# Nanobody mutations against a MerR family regulator

The target is a MerR family transcriptional regulator from Aeromicrobium, possibly a single domain of it: MADPHEAAEAEPTPGEGLTWGVSAAADQLGVATSTLRTWDRRYDVGPAFRTTGGHRRYSAADIDRVRRMADLIDAGATPESAARVVLDAVPPVE

The starting nanobody, numbered sequentially rather than by an antibody scheme: QVQLVETGGGLVQPGGSLRLSCTASGFTSSYSLGTWYRQAPGKQRELVAVIWTSDNSTNYTDSVRGRFTISRDNTKNMVYLQMNSLKPEDTAVYYCNVDSKSSWGQGTQVTVSS

The two are predicted to dock like this:
């Protein structure tokens, strides 16, 4: 091991609380970073915030939404239909 | 492999109600979500409703929102779909899924016709 260069874990953002970069989010979700970027780019399932350098910052709510998309796809939904369902819903309080 | 059995379909008049049930055999109670899909003749299977087991939150496709209610009974490994105010366009074979690796069941036919 040459460097202990772990990506920053959670970092605060304005109004969001703790956030994670794409690598940390992917690790939590058990998916590839390329998958997260594709879901964001193609289906708008991704974080609302980016750093001033343009890096994606996932909030806890963002991670939950992505997890739900992944679970739906695993249960047989197409990515497009899964995205519609997770984007149309705020996690319900009901 | 989990086996899924859908029941509760039938013929009903517009405005009527049906309650679908999904029974999983060979399934453990550890699943992350329950889902219902439907497939009308000549169309692709579409997602209808989902319930997530972490907080029992739900969501629906727009065409059924406010008319259908998905629920589950975690003690019996059952997922339900209450279908109210049924319309002819709801006519389809309905399928459930509760496991990322499960195969599809045979489905249950729902026919809404005057």
């Amino acid at each position: 091991m040459a460097d202990p260069h772990e990506a920053a874990e959670a970092e605060p953002t304005p109004g969001e609380g703790l956030t994670w970069g794409v690598s940390a989010a992917a690790d939590q979700l058990g998916v590839a970073t390329s998958t997260l970027r594709t879901w964001d780019r193609r289906y708008d399932v991704g974080p609302a915030f980016r750093t001033t350098g343009g890096h994606r910052r996932y909030s806890a709510a963002d991670i939950d939404r992505v997890r739900r998309m992944a679970d739906l796809i695993d249960a047989g939904a197409t990515p497009e239909s899964a995205a519609r369902v997770v984007l149309d819903a705020v996690p319900p309080v009901e | 492999q989990v086996q899924l059995v859908e029941t509760g379909g039938g013929l009903v008049q517009p405005g009527g109600s049906l309650r679908l049930s999904c029974t999983a055999s060979g399934f453990t109670s550890s699943y992350s979500l329950g889902t219902w899909y439907r497939q009308a003749p000549g169309k692709q299977r579409e997602l209808v409703a989902v319930i997530w087991t972490s907080d029992n939150s739900t969501n629906y496709t727009d065409s059924v929102r406010g008319r259908f209610t998905i629920s589950r009974d975690n003690t019996k490994n059952m997922v339900y779909l209450q279908m109210n105010s049924l319309k002819p366009e709801d006519t389809a074979v309905y399928y459930c899924n509760v496991d990322s690796k499960s195969s599809w069941g045979q489905g249950t036919q729902v026919t809404v016709s005057s």

Every structure and every effect on binding described here is computed, not measured.

## Trial 1: L33V and S57Q

Predicted affinity rises with L33V and S57Q, making this the best design so far. In CDR1, the smaller valine still rests against target D71 and L72. In CDR2, glutamine hydrogen-bonds to target R68, as serine did. Binder N59 loses touch with target A89, so the contacts offer no obvious explanation for the gain.

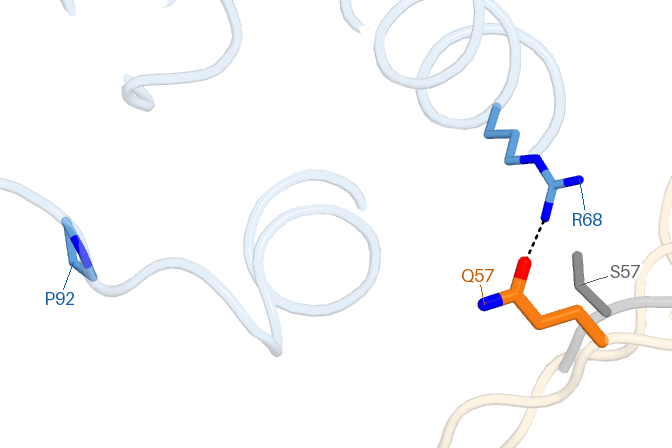
S57Q near target R68 and P92, with the old side chain gray, the new one orange and target residues blue. Each close-up shows one of several predicted models, with close polar atoms joined by dashes; the text goes by what most predictions agree on, which may be fewer bonds.

## Trial 2: S32G and T35R

With S32G and T35R in CDR1, predicted affinity falls sharply. No reliable complex emerges. Binder S32 only grazed target D71, and T35 grazed target L72 and A75. A long, charged arginine may not fit against that nonpolar patch, though glycine could also loosen the loop.

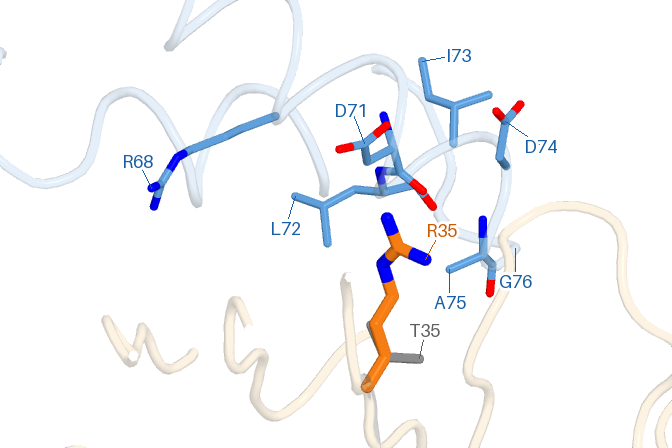
T35R laid onto the earlier pose, near target D71, L72 and A75.

## Trial 3: T35S, V50N, S54D and N97A

T35S, V50N, S54D and N97A leave predicted affinity about level, and none is kept. In CDR2, D54 forms salt bridges with target R67 and R68 but sits near the like-charged D64. Binder N50 retains valine's contact with target L72 and loses V85, while binder S35 just brushes target A75. Binder A97, in CDR3, and Y37, in the framework, no longer hydrogen-bond to that alanine's backbone. Gains and losses may cancel.

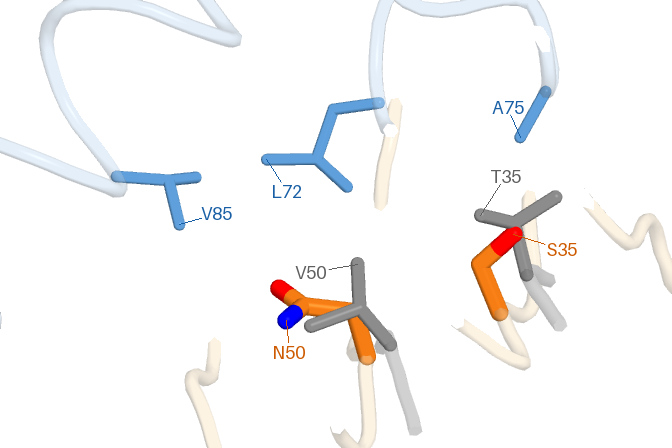
V50N and T35S beside target L72, A75 and V85.

## Trial 4: Q57E and V98Y

Predicted affinity holds roughly steady after Q57E and V98Y, so the best design so far stands. Glutamate turns the hydrogen bond with target R68 into a salt bridge and also bonds to the target's V90 backbone. In CDR3, tyrosine stays marginal to the interface, like valine. Binder S32 gains a hydrogen bond to target D71. The added polar contacts may only repay the cost of displacing water.

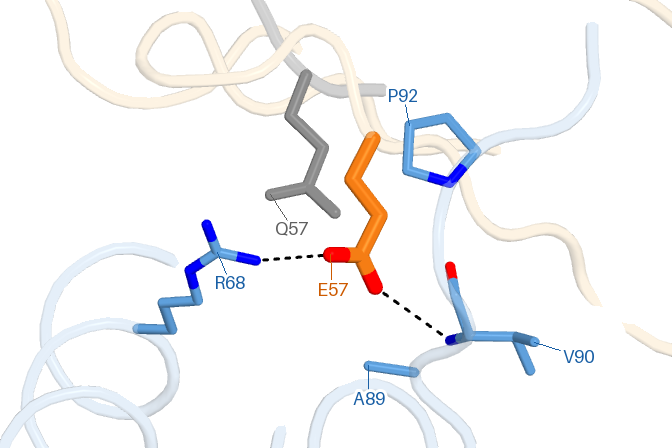
Q57E among target R68, A89, V90 and P92.

## Trial 5: N59E, N97L, V98L and K101M

N59E, N97L, V98L and K101M bring a large fall in predicted affinity. The binding mode becomes uncertain. Binder N59 and N97 had hydrogen-bonded to the target backbone at V85 and A75, respectively, and binder K101 lay against target D74. Neither glutamate nor leucine can donate such a bond, and methionine removes a positive charge beside an aspartate, but their effects cannot be separated.

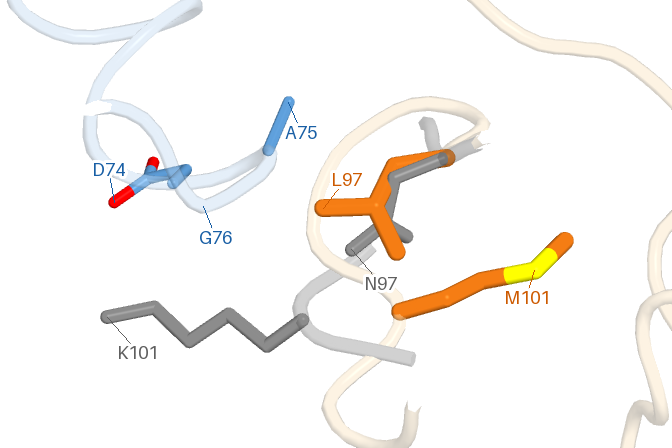
K101M and N97L laid onto the earlier pose, by target D74, A75 and G76.

## Trial 6: V33E and D99S

Predicted affinity falls with V33E and D99S. Glutamate replaces valine's packing on target D71 and L72 with a negative charge near D71. In CDR3, serine removes a similar repulsion but also loses aspartate's packing there. CDR2 picks up target A89 and P92, while contacts with target L72 and A75 thin out, suggesting a weaker hold on that helix.

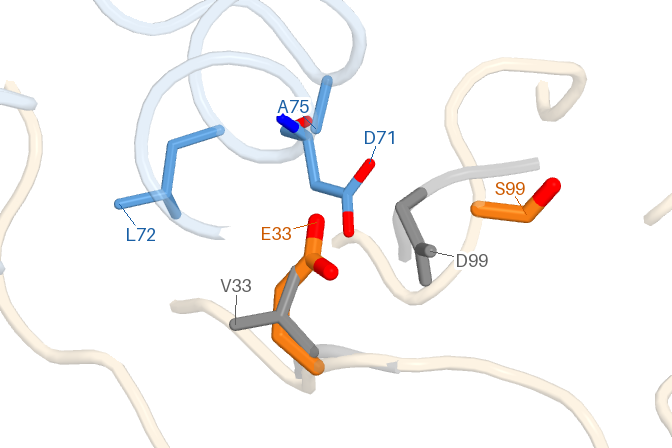
V33E and D99S by target D71, L72 and A75, with the old binder laid onto the new pose.

## Trial 7: N59I and K101A

N59I and K101A raise predicted affinity, and both join the best design so far. Isoleucine in CDR2 gives up the hydrogen bond to the target's V85 backbone but lies across both V85 and A89, a nonpolar surface that suits it. Alanine in CDR3 loses lysine's contact with target D74. The added packing is a plausible source of the gain, though neither mutation is tested alone.

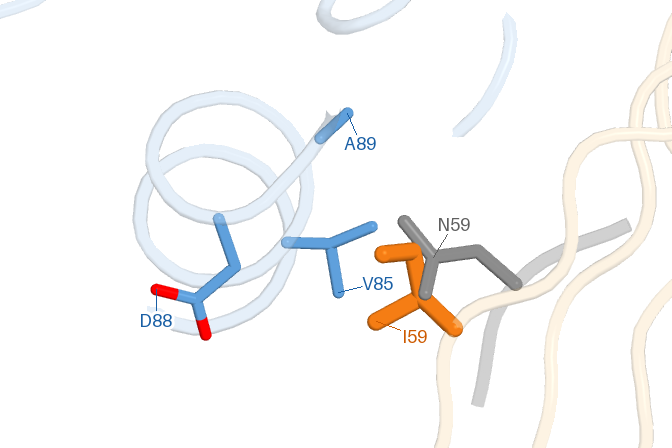
N59I beside target V85, D88 and A89.

## Trial 8: I59V and N97D

After I59V and N97D, predicted affinity falls steeply. The nanobody has no dependable placement. Valine shortens the side chain covering target V85 and A89. Aspartate cannot donate asparagine's hydrogen bond to the target's A75 backbone. Since trial 3 tolerated losing that bond, the added charge may matter more.

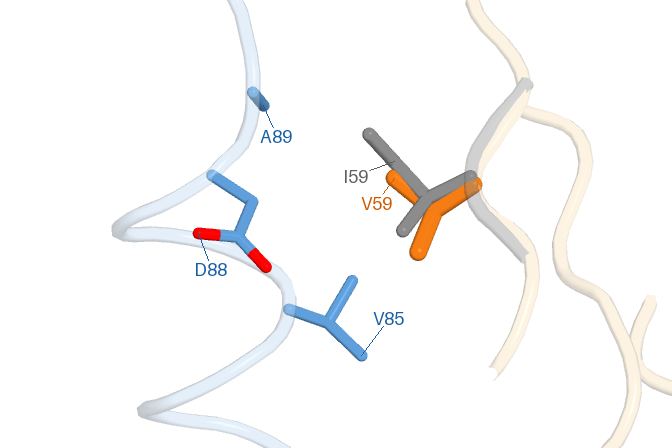
I59V laid onto the earlier pose, near target V85, D88 and A89.

## Trial 9: S32N, V33F, Q57R and D99N

S32N, V33F, Q57R and D99N lower predicted affinity greatly. The new contacts cannot be trusted. Binder S32, V33 and D99 all pressed against target D71, where larger side chains at 32 and 33 could crowd. Binder Q57, which in the best design so far bonds to the target's V90 backbone, becomes a positive residue near target R68.

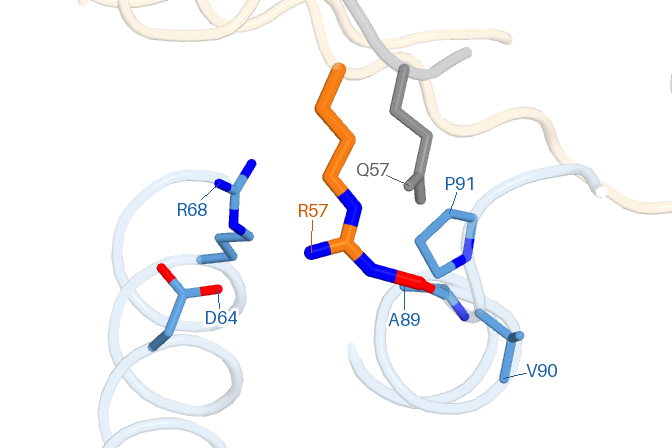
Q57R with target D64, R68, A89, V90 and P91.

## Trial 10: V33M and Q57W

A large fall in predicted affinity follows V33M and Q57W. Tryptophan keeps the bond to the target's V90 backbone and spreads over R68, A89, P91 and P92. But the nanobody shifts: methionine keeps target D71 and loses L72, and binder Y37 leaves the target's G76–A77 loop for A75. Extra contact at one edge apparently cannot make up for unseating the other.

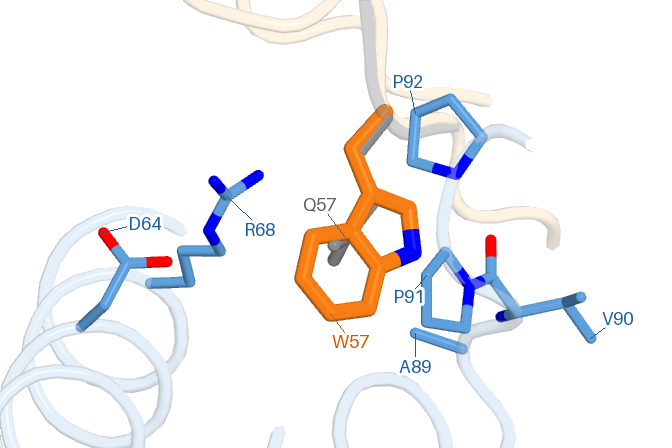
Q57W near target R68, A89, P91 and P92, with the old binder laid onto the new pose.

## Trial 11: S32G, S54L, D55W and Q57L

Predicted affinity falls far with S32G, S54L, D55W and Q57L. No convincing arrangement is found. Binder S54 had hydrogen-bonded to target R68, and binder D55 formed a salt bridge with it. Making these and position 57 hydrophobic probably leaves the arginine without polar partners, while glycine removes a side chain resting on target D71.

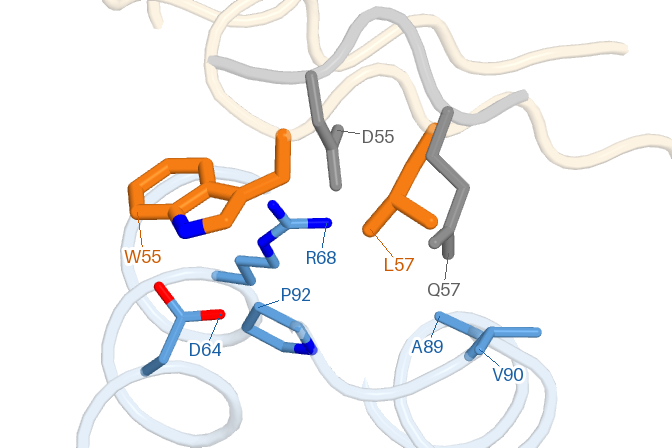
Q57L and D55W laid onto the earlier pose, near target D64, R68 and V90.

## Trial 12: S32A, D55S, Q57E and D99E

The combination S32A, D55S, Q57E and D99E sends predicted affinity sharply down. The docking is unresolved. Glutamate at binder position 57 was tolerated in trial 4, which points tentatively to the others: serine removes the salt bridge to target R68, and the changes at binder 32 and 99 alter the fit around target D71 and D74.

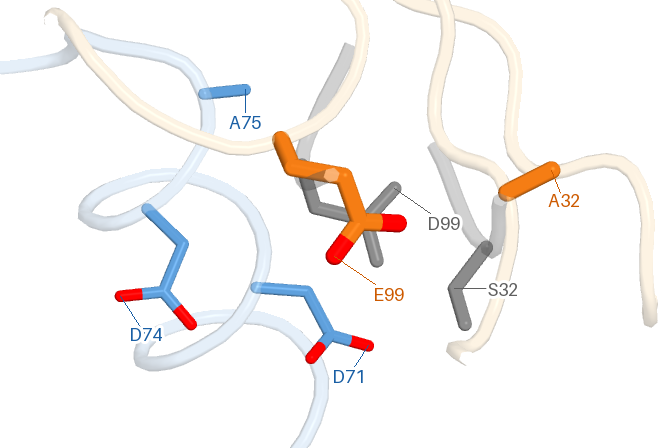
D99E and S32A laid onto the earlier pose, by target D71, D74 and A75.

## Trial 13: Q57R and I59L

Predicted affinity falls heavily with Q57R and I59L. The modelled complex is unreliable. Arginine in place of the glutamine bonded to target V90 could repel target R68, and leucine branches differently from the isoleucine fitted to target V85 and A89. Either could be responsible.

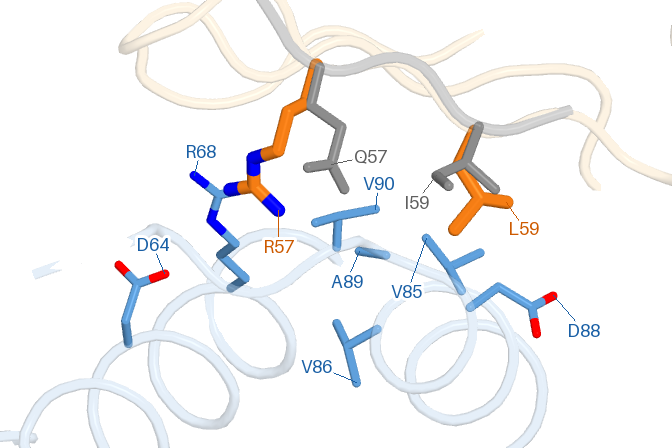
I59L and Q57R laid onto the earlier pose, near target R68, V85 and A89.

## Trial 14: T35D, S54Y, V98A and D99S

T35D, S54Y, V98A and D99S cause a steep fall in predicted affinity. The nanobody's position is left in doubt. Aspartate would put a charge by nonpolar target L72 and A75, and tyrosine is much bulkier than the serine bonded to target R68. The CDR3 mutations trim side chains near target D71 and D74. No single cause stands out.

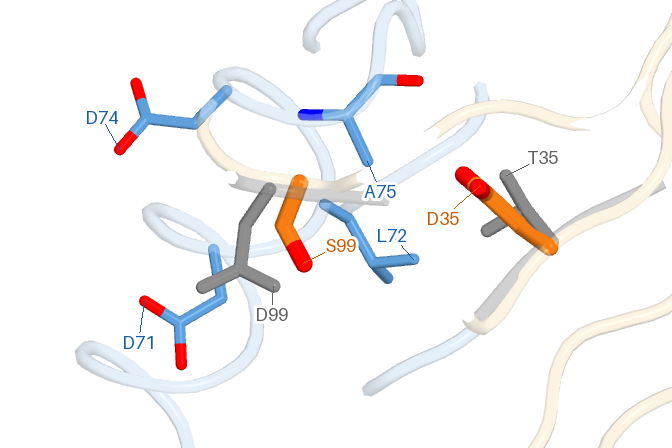
D99S and T35D laid onto the earlier pose, near target D71, L72, D74 and A75.

## Trial 15: T35A, W52Y, I59T and A101K

With T35A, W52Y, I59T and A101K, predicted affinity rises, giving a new best design so far. In CDR2, tyrosine gives up tryptophan's packing on target L72 and V85, but stays against R68 and hydrogen-bonds to its backbone. The restored lysine lies on target D74, with a hydrogen bond between their backbones. Threonine keeps target V85 but not A89, and alanine merely skims target L72. The new hydrogen bonds may outweigh the lost packing.

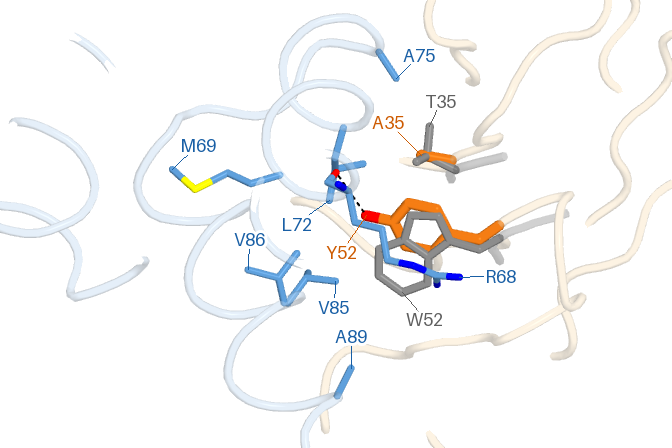
W52Y and T35A among target R68, L72, A75 and V85.

## Trial 16: V33F and Y52W

Predicted affinity falls markedly with V33F and Y52W. Phenylalanine adds target A75 to valine's contacts, and tryptophan regains target L72 but loses the bond to the R68 backbone. Binder Y37 and S54 also lose their hydrogen bonds to target A77 and R68, respectively. Despite new contacts from binder L47 and Q57, the larger rings seem to disturb the fit.

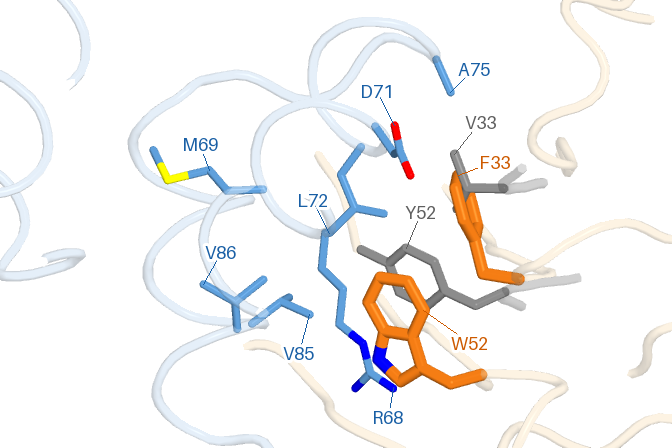
Y52W and V33F near target R68, D71, L72 and A75.

## Trial 17: V33T and S100R

V33T and S100R produce a large fall in predicted affinity. The nanobody docks differently. In CDR3, where serine only brushed target D74, arginine forms salt bridges with D71 and D74, leans on R67 and bonds to the L29 backbone. Threonine, valine's polar counterpart, leaves target D71 and L72 and scarcely reaches R67. Attractive new contacts here come with a less favorable arrangement overall.

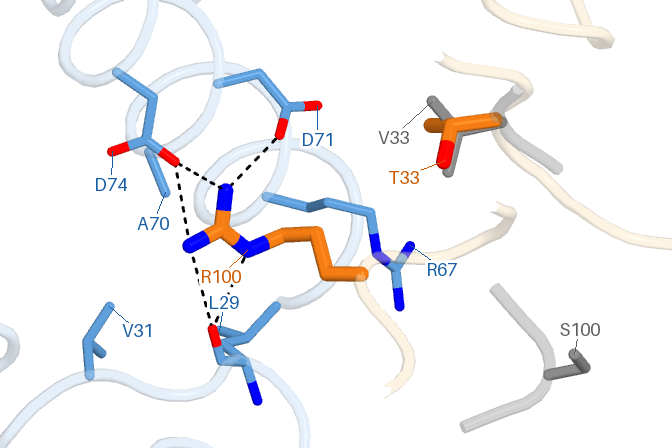
S100R and V33T near target L29, R67, D71 and D74, with the old binder laid onto the new pose.

## What this target wants from a binder

The best design overall comes from trial 15: QVQLVETGGGLVQPGGSLRLSCTASGFTSSYSVGAWYRQAPGKQRELVAVIYTSDNQTTYTDSVRGRFTISRDNTKNMVYLQMNSLKPEDTAVYYCNVDSKSSWGQGTQVTVSS

It differs from the start by L33V, T35A, W52Y, S57Q and N59T. Its predicted affinity is far higher, and its interface is modelled with confidence.

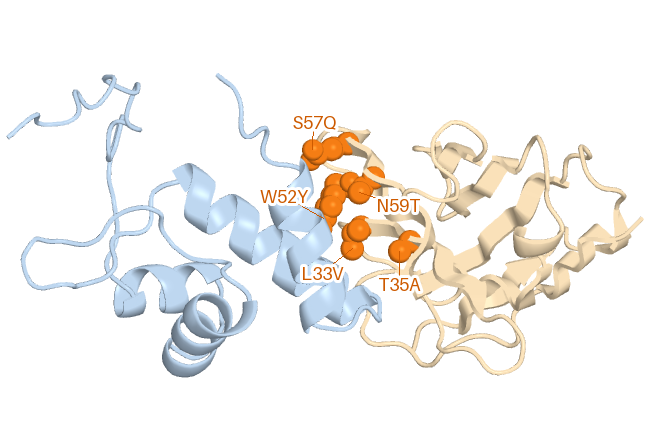
The final complex, with the target pale blue, the binder pale orange and side chains that differ from the start as orange spheres.

Because mutations always came in groups, preferences at single positions remain inferences. Around target R68, the predictions favor polar partners: binder Y52 bonding to its backbone, S54 and Q57 donating or accepting hydrogen bonds, and D55 supplying a salt bridge. Acidic residues at binder 54 or 57 can be tolerated.

Against target D71 and L72, they favor compact side chains: binder S32, V33 and V50, with a small, uncharged residue at 35. Target V85 is well served by isoleucine or threonine at binder 59, although variants with the similar valine or leucine fare badly.

Binder Y37 and N97 hold the target backbone at A75, with Y37 also reaching A77 and W104 resting on target G76. Binder D99 and K101 lie against target D74. D99 sits near the like-charged target D71, yet every variant replacing it has lower predicted affinity.

The predictions disfavor bulky or polar residues at binder 33, charge at 35, arginine or large hydrophobic residues at 57, and loss of D55. They favor keeping the nanobody seated on both R68 and the A75–A77 stretch of the target over adding contacts that move it.